# Designing a nanobody against a DUF2442 domain-containing protein

The target is a bacterial DUF2442 domain-containing protein.

Target sequence: MYLAIKDVKPLEDYTLLLKFENNEERIFDVKPYLEIGKFKELKDKNLFESVRVSFDSIEWANQLDLDPELLYEKSYNKSVKRNI

Starting nanobody, numbered sequentially rather than by an antibody scheme: QVQLVESGGGLVQAGGSLRLSCAASGRLFRLQIVGWFRQAPGKEREIVGAILLIANETYYADSVRGRVTISRDYAQNTVYLQMNSLKPEDTAVYYCAATTTVSYPLIYNPDEVDYWGQGTQVTVSS

The two are predicted to dock like this:
Amino acid sequence: MYLAIKDVKPLEDYTLLLKFENNEERIFDVKPYLEIGKFKELKDKNLFESVRVSFDSIEWANQLDLDPELLYEKSYNKSVKRNI
Amino acid sequence: QVQLVESGGGLVQAGGSLRLSCAASGRLFRLQIVGWFRQAPGKEREIVGAILLIANETYYADSVRGRVTISRDYAQNTVYLQMNSLKPEDTAVYYCAATTTVSYPLIYNPDEVDYWGQGTQVTVSS
Repeated sequence: MYLAIKDVKPLEDYTLLLKFENNEERIFDVKPYLEIGKFKELKDKNLFESVRVSFDSIEWANQLDLDPELLYEKSYNKSVKRNI
Repeated sequence: QVQLVESGGGLVQAGGSLRLSCAASGRLFRLQIVGWFRQAPGKEREIVGAILLIANETYYADSVRGRVTISRDYAQNTVYLQMNSLKPEDTAVYYCAATTTVSYPLIYNPDEVDYWGQGTQVTVSS
């Protein structure tokens, strides 16, 4: 069983704010993927900002869609603060 | 720690088909790319193809393009290599490989692989 995404907001520096169905808000960093396959197209700001919830996950206008379980596992909790 | 176990190898006649499986155990969600390499006698290990798990996107070597398909069964934590129109030159030991990172040359460089299976023999007879 995996958590569905119910909202997505594109942020600065190729990051996404994801809201999961359990109300967790997590940050997903797209930068590591930007040199691979269809992710290269996301370097276009307009395309990156096209991201929307699709079914139980997210999708961009170029039909790149992501696995919601891996989005959860590869994201980090928004409310976790790092000491500086 | 992830363990990869290949299965489905064997003897097949030229023109035939074979489906290889790579079952993963352990913390599969730590993986980024799962791929297939092969090594024929006296040759270097070479990429066959790979799948980027988070996007379910596949990549194939030119030597097999159009003849192979990589897919994933999410429920079984298994990645498949379907091979069609097999030729004697496809005879090799086939290895499942996985990485925990994404970088461009990774799918072409066996030195960047984090986990290897033990391999399964595929033999294509004339």

All structures and binding outcomes described here are computed predictions, not measurements.

## 1. E57M

The nanobody's Glu57, in CDR2, rests against target Lys38. How does a methionine there compare with the starting design?

Computed binding goes up, and this candidate becomes the incumbent. Met57 lies against target Ile36 and Phe39 instead, while the binder's Leu52 loses its contact with Phe39. A flexible, nonpolar side chain probably suits this hydrophobic patch better than a carboxylate does.

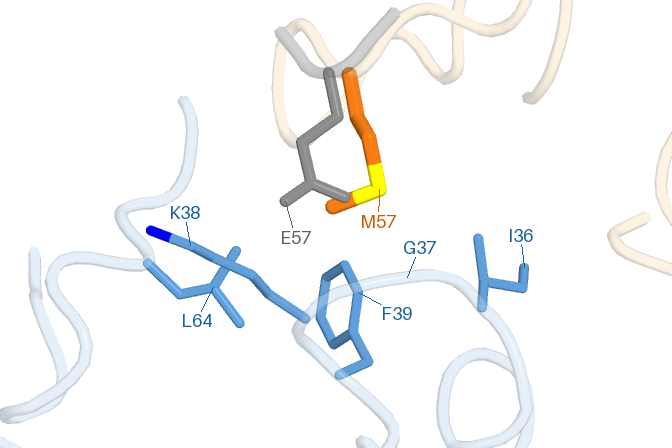
E57M beside target Ile36, Gly37, Lys38, Phe39 and Leu64, with the old side chain gray, the new one orange and the target's residues blue. Each close-up shows one of several predicted models, with close polar atoms joined by dashes; the description keeps to bonds found in a majority of the models.

## 2. V102I

Val102 in the binder's CDR3 sits against target Tyr33 and Ile36. What does the extra carbon of isoleucine do?

The predicted effect is neutral, so the incumbent stays. Ile102 touches the same two residues. Both side chains are branched and nonpolar, and the larger one apparently finds nothing more to grip.

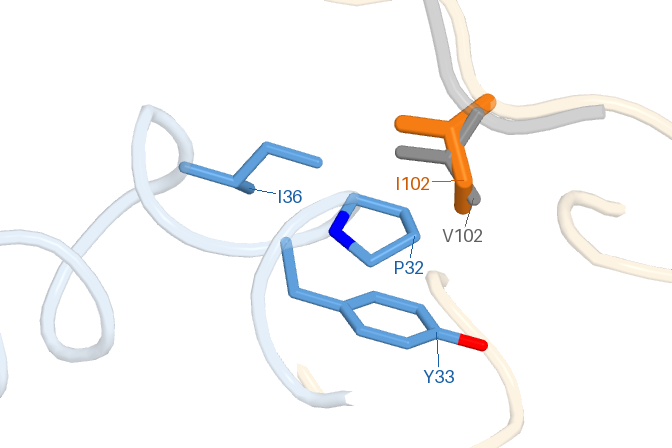
V102I with target Pro32, Tyr33 and Ile36.

## 3. F29S/A55S

The binder's Phe29, in CDR1, contacts target Leu70 and Glu73, and its backbone hydrogen-bonds to Lys74. Ala55, in CDR2, meets target Phe39. What follows when both become serine?

The pair is strongly disfavored by the calculation and is dropped. Ser29 keeps only the backbone bond, while Ser55 still meets Phe39. Elsewhere, binder Arg30 loses a backbone hydrogen bond to Lys74, Gln32 stops leaning on that lysine, and Leu52 leaves target Tyr33. Removing the ring or placing a hydroxyl beside Phe39 could each be responsible.

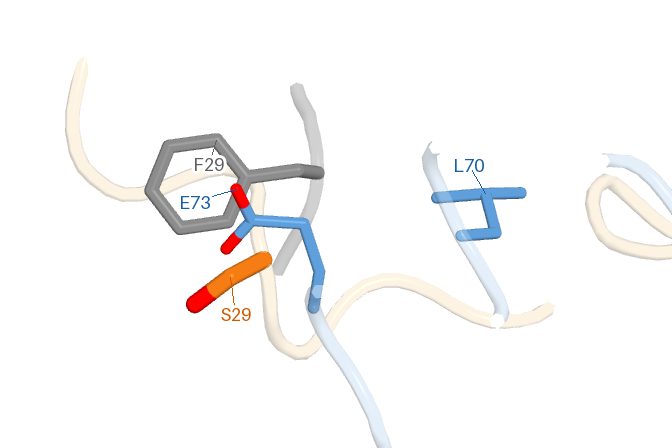
F29S with target Leu70 and Glu73.

## 4. L53I

Leu53 in the binder's CDR2 only grazes target Asp67 and Leu70. How does its isomer, isoleucine, fare?

It ranks far lower and is discarded, with no reliable bound arrangement predicted. Such light contacts do not explain the result. Isoleucine branches closer to the backbone, which might distort the loop that positions neighboring Ile54 against the target.

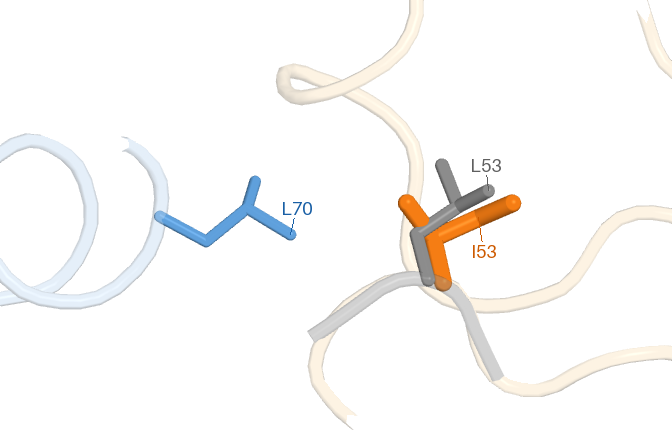
L53I with target Leu70.

## 5. F29W/V102Y

The binder's Phe29 touches target Leu70 and Glu73 and bonds to Lys74 through its backbone, while Val102 touches Tyr33 and Ile36. What is the effect of enlarging both?

This candidate underperforms badly in silico, and the incumbent remains. The model cannot place it on the target with confidence. Crowding by either new aromatic side chain is plausible, but their effects cannot be separated.

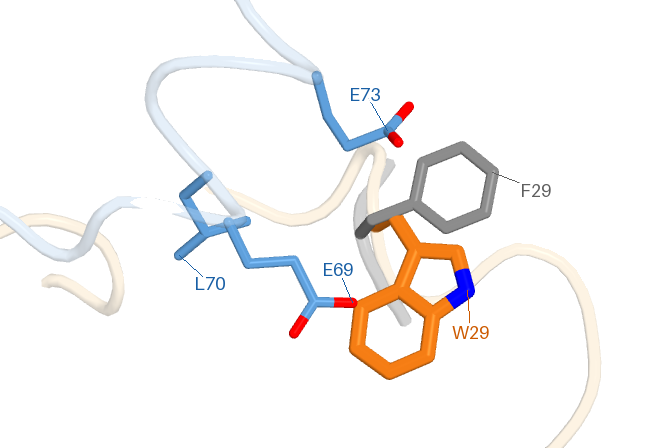
F29W with target Glu69, Leu70 and Glu73, the variant laid onto the earlier design's pose.

## 6. A55D/Y59F

In the incumbent's CDR2, Ala55 lies against target Phe39, and Tyr59 has no consistent partner. How does the calculation respond to a charge at the first position and removal of a hydroxyl at the second?

The predicted effect is strongly negative, and neither change is kept. No trustworthy complex emerges. Aspartate is the likelier cause, because burying a charge against an aromatic ring is costly, although it is not tested alone.

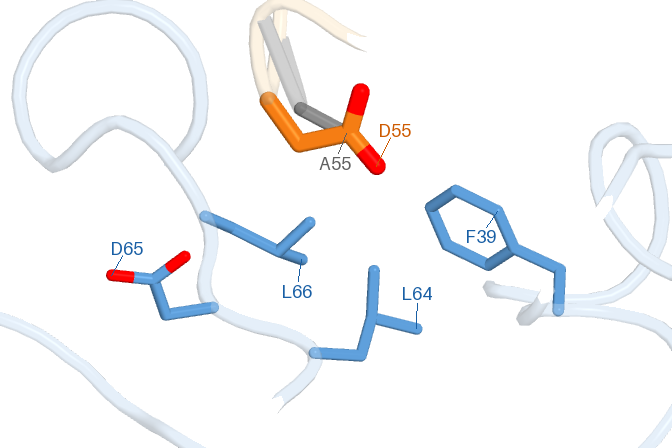
A55D with target Phe39, Leu64, Asp65 and Leu66, the variant laid onto the earlier design's pose.

## 7. D111S

Asp111 in the binder's CDR3 makes no lasting contact with the target. Does swapping it for uncharged serine matter?

Computed binding is essentially unchanged, and the incumbent holds. Ser111 makes no lasting contact either, so the charge here seems to play little part in recognition.

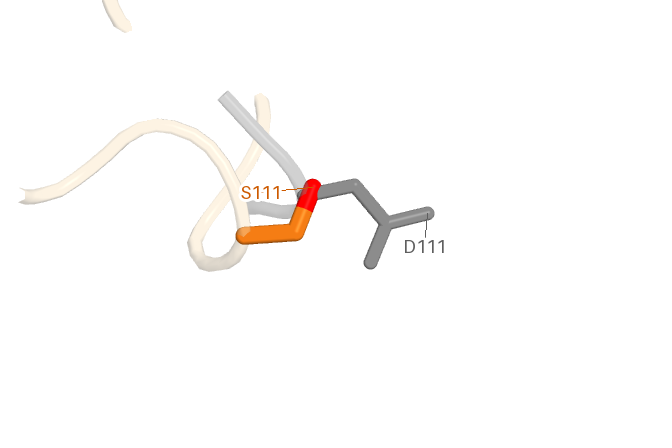
D111S, with no target residue close enough to be drawn.

## 8. Y104S

The binder's Tyr104, in CDR3, leans on Glu35 in a target loop. What happens when serine replaces the ring?

The candidate ranks about level with the incumbent and is not adopted. Ser104 still touches Glu35 and adds a hydrogen bond to its backbone, while binder Val102 gains contact with target Pro32. These gains may offset the smaller surface, or the position may simply contribute little.

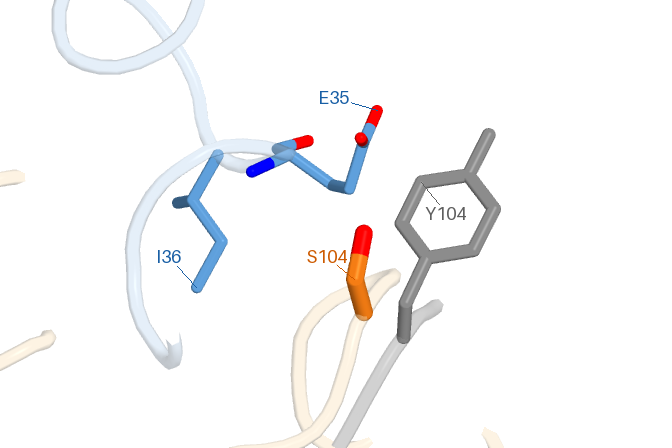
Y104S with target Glu35 and Ile36.

## 9. Y59W

Tyr59 in the binder's CDR2 has no steady hold on the target. What difference does the larger ring system of tryptophan make?

The calculation has no clear preference, so tyrosine stays. Trp59 does reach target Ile36, but the added contact appears to be worth little. This tolerance also points toward aspartate as the trouble in candidate 6.

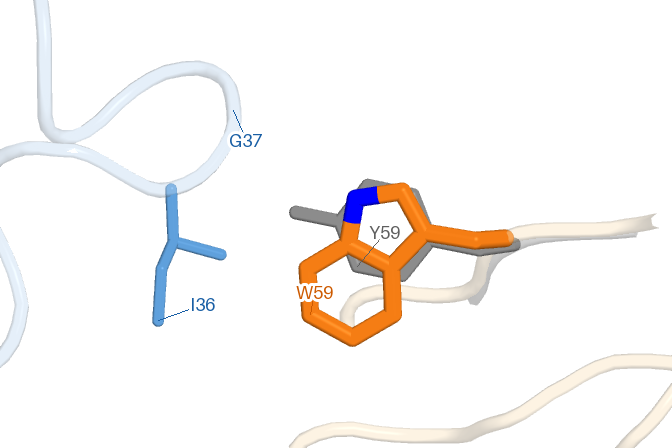
Y59W with target Ile36 and Gly37.

## 10. R30S/Q32E

In the binder's CDR1, the backbone of Arg30 hydrogen-bonds to target Lys74. Gln32 hydrogen-bonds to target Tyr33 and lies against both Tyr33 and Lys74. How does the design fare with serine and glutamate at these positions?

It outperforms the incumbent in silico and replaces it, keeping Met57. Glu32 retains the glutamine's contacts and adds a salt bridge to Lys74, while Ser30 only brushes that lysine. The new charge pair is a likely reason, and removing arginine may also ease repulsion from Lys74. Neither change can be credited alone.

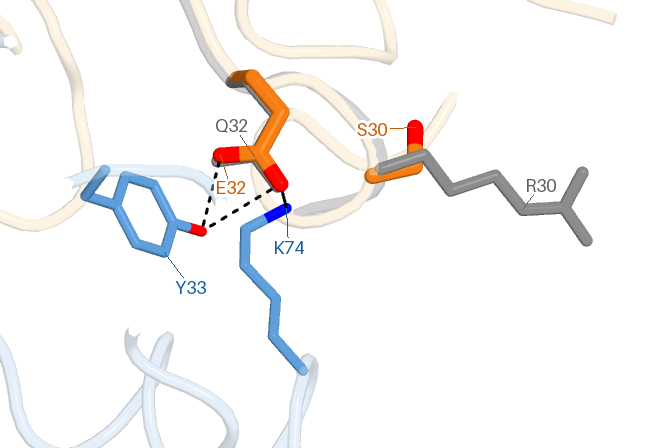
R30S/Q32E with target Tyr33 and Lys74.

## 11. E32M

The binder's Glu32 now nestles against target Tyr33 and Lys74, with a hydrogen bond to the first and a salt bridge to the second. What does methionine do in its place?

Computed binding goes down sharply, and glutamate is retained. The model finds no convincing placement for this candidate. Methionine offers neither the hydrogen bond that glutamine and glutamate share nor a charge, which suggests that this site needs a polar partner.

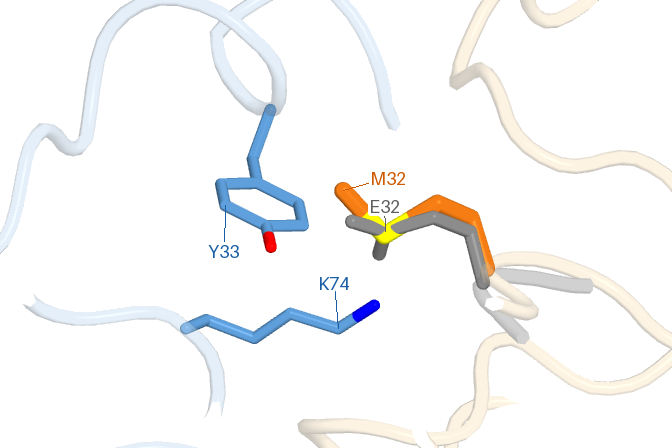
E32M with target Tyr33 and Lys74.

## 12. F29S/S103P

In the incumbent, Phe29 contacts target Glu69, Leu70 and Glu73 and keeps its backbone bond to Lys74. Ser103, in CDR3, has no regular partner. What comes of a serine at 29 and a proline at 103?

The predicted effect is negligible, and neither change is carried forward. Ser29 keeps all those contacts, and Pro103 forms no stable ones. The ring therefore seems dispensable here, which casts suspicion on A55S in candidate 3. However, the incumbent has since acquired Ser30 and Glu32, which might make the ring easier to spare.

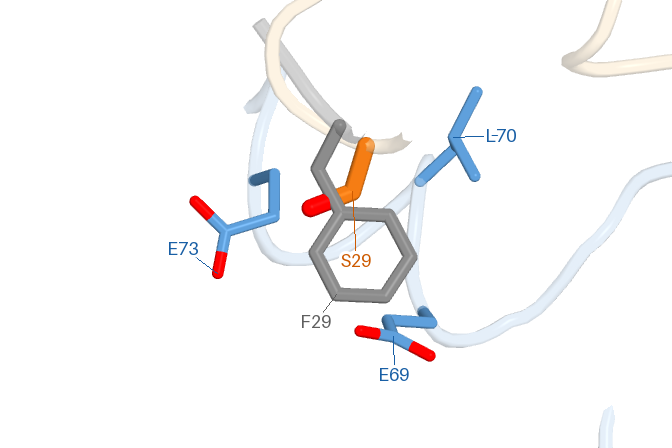
F29S with target Glu69, Leu70 and Glu73.

## 13. R27G/L52W

The binder's Arg27, in CDR1, has no persistent target contact, whereas Leu52, in CDR2, touches target Tyr33, Ile36 and Phe39. How do glycine and tryptophan compare?

They rank much lower and are set aside. Gly27 stays out of contact, and Trp52 touches only Ile36. Binder Ile54 gains target Phe39 and framework Tyr74 gains target Asp67, but binder Tyr104 and Leu106 lose target Glu35 and Ile36, respectively. The bulky tryptophan may push CDR3 away from the target, though added flexibility from glycine could contribute.

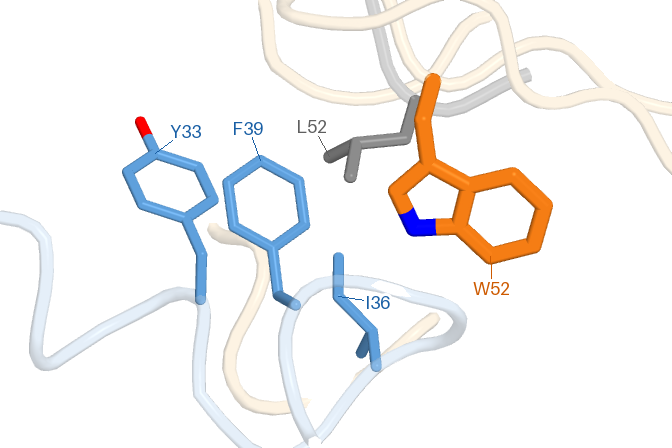
L52W with target Tyr33, Ile36 and Phe39.

## 14. R27N

The binder's Arg27 lacks a steady partner on the target. What does a shorter, neutral asparagine do there?

This change is favored by the calculation, and the candidate becomes the incumbent. Asn27 has no steady partner either, so contacts do not account for the gain. An indirect effect on the shape or charge of CDR1 is possible. Loss of arginine alone now seems an unlikely explanation for candidate 13.

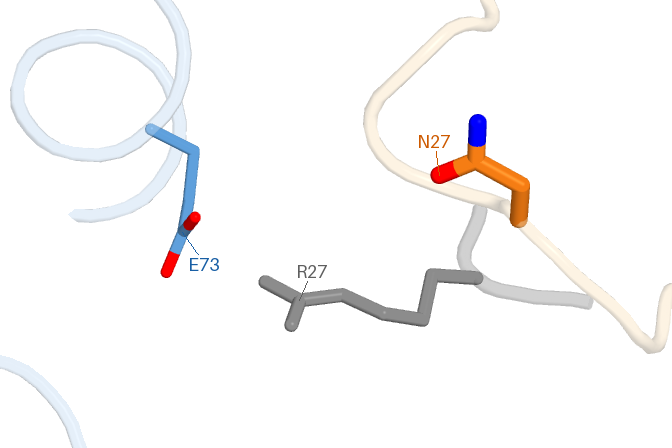
R27N with target Glu73.

## 15. V102P/S103P

In the binder's CDR3, Val102 rests on target Tyr33 and Ile36, and Ser103 just skims Ile36. What is the result of two consecutive prolines?

Computed binding goes down, so the incumbent stands. Pro102 keeps Tyr33 but loses Ile36, and Pro103 has no lasting contact. Since S103P is tolerated in candidate 12, the likelier causes are lost hydrophobic contact at 102 or the stiffness of the pair.

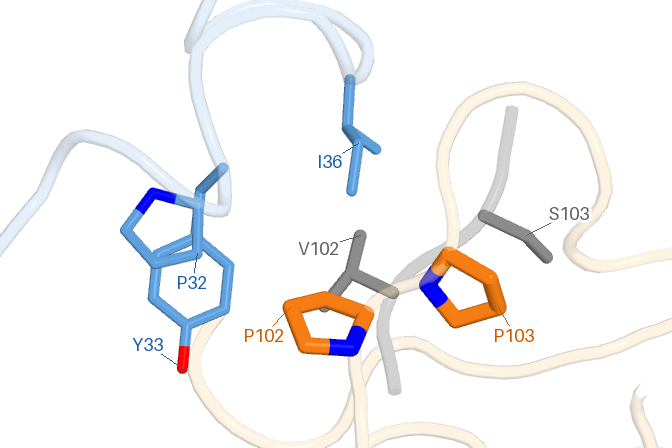
V102P/S103P with target Pro32, Tyr33 and Ile36.

## 16. L31F/T100L

The binder's Leu31, in CDR1, hydrogen-bonds through its backbone to target Lys74, while Thr100, in CDR3, has no consistent contact. How do larger, nonpolar side chains fare at both?

The candidate underperforms in silico and is not kept. Phe31 only grazes Lys74, and Leu100 gains no partner. Binder Ser30 picks up a backbone bond to Lys74 and framework Arg72 gains contact with target Asp67, but Phe29 loses target Glu69 and Glu73. CDR1 appears to shift along the target helix, and either change could be the cause.

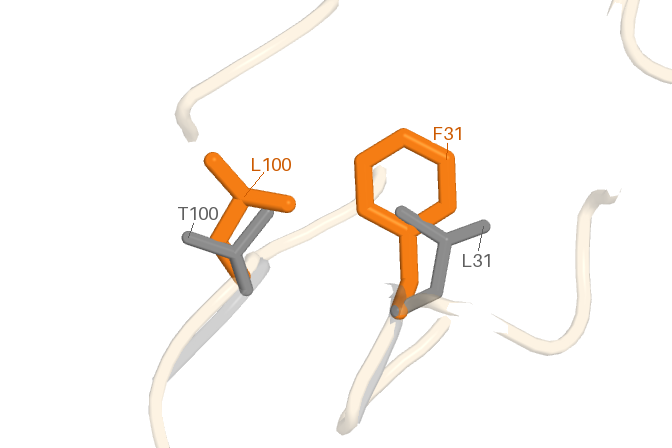
L31F/T100L, with no target residue close enough to be drawn.

## What this target wants from a binder

The best design is candidate 14, carrying R27N/R30S/Q32E/E57M. It ranks far higher than the starting nanobody and has a confidently predicted interface.

Final sequence: QVQLVESGGGLVQAGGSLRLSCAASGNLFSLEIVGWFRQAPGKEREIVGAILLIANMTYYADSVRGRVTISRDYAQNTVYLQMNSLKPEDTAVYYCAATTTVSYPLIYNPDEVDYWGQGTQVTVSS

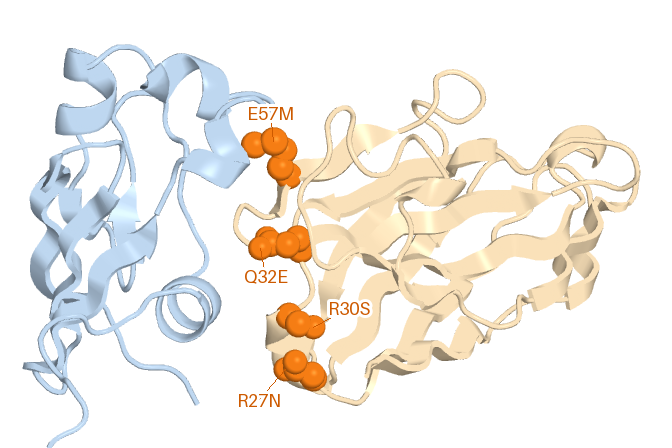
The whole final complex, with the target pale blue, the binder pale orange and the side chains that differ from the start as orange spheres.

The predictions favor modestly sized nonpolar side chains over target Tyr33, Ile36 and Phe39. Binder Leu52 touches all three, Ala55 and Met57 meet Phe39, Val102 covers Tyr33 and Ile36, and Leu106 adds to Ile36. Isoleucine serves equally at 102. Binder Ile54, never varied, contacts target Phe28, Tyr33, Leu66 and Leu70 and forms a backbone-to-backbone hydrogen bond with Asp67, which also makes a salt bridge with framework Arg72.

Near target Lys74, the predictions favor polar chemistry: glutamate at binder position 32, paired with serine at 30, reaches both the lysine and Tyr33. The backbones of binder residues 29 and 31 also bond to Lys74. Asparagine is preferred at 27 for reasons the contacts do not reveal, while 59, 104 and 111 tolerate the replacements tried singly.

The clearest changes to avoid are methionine at 32 and isoleucine at 53. On the weaker evidence of paired changes, the predictions also disfavor serine or aspartate at 55, tryptophan at 52, and the combinations F29W/V102Y, V102P/S103P and L31F/T100L.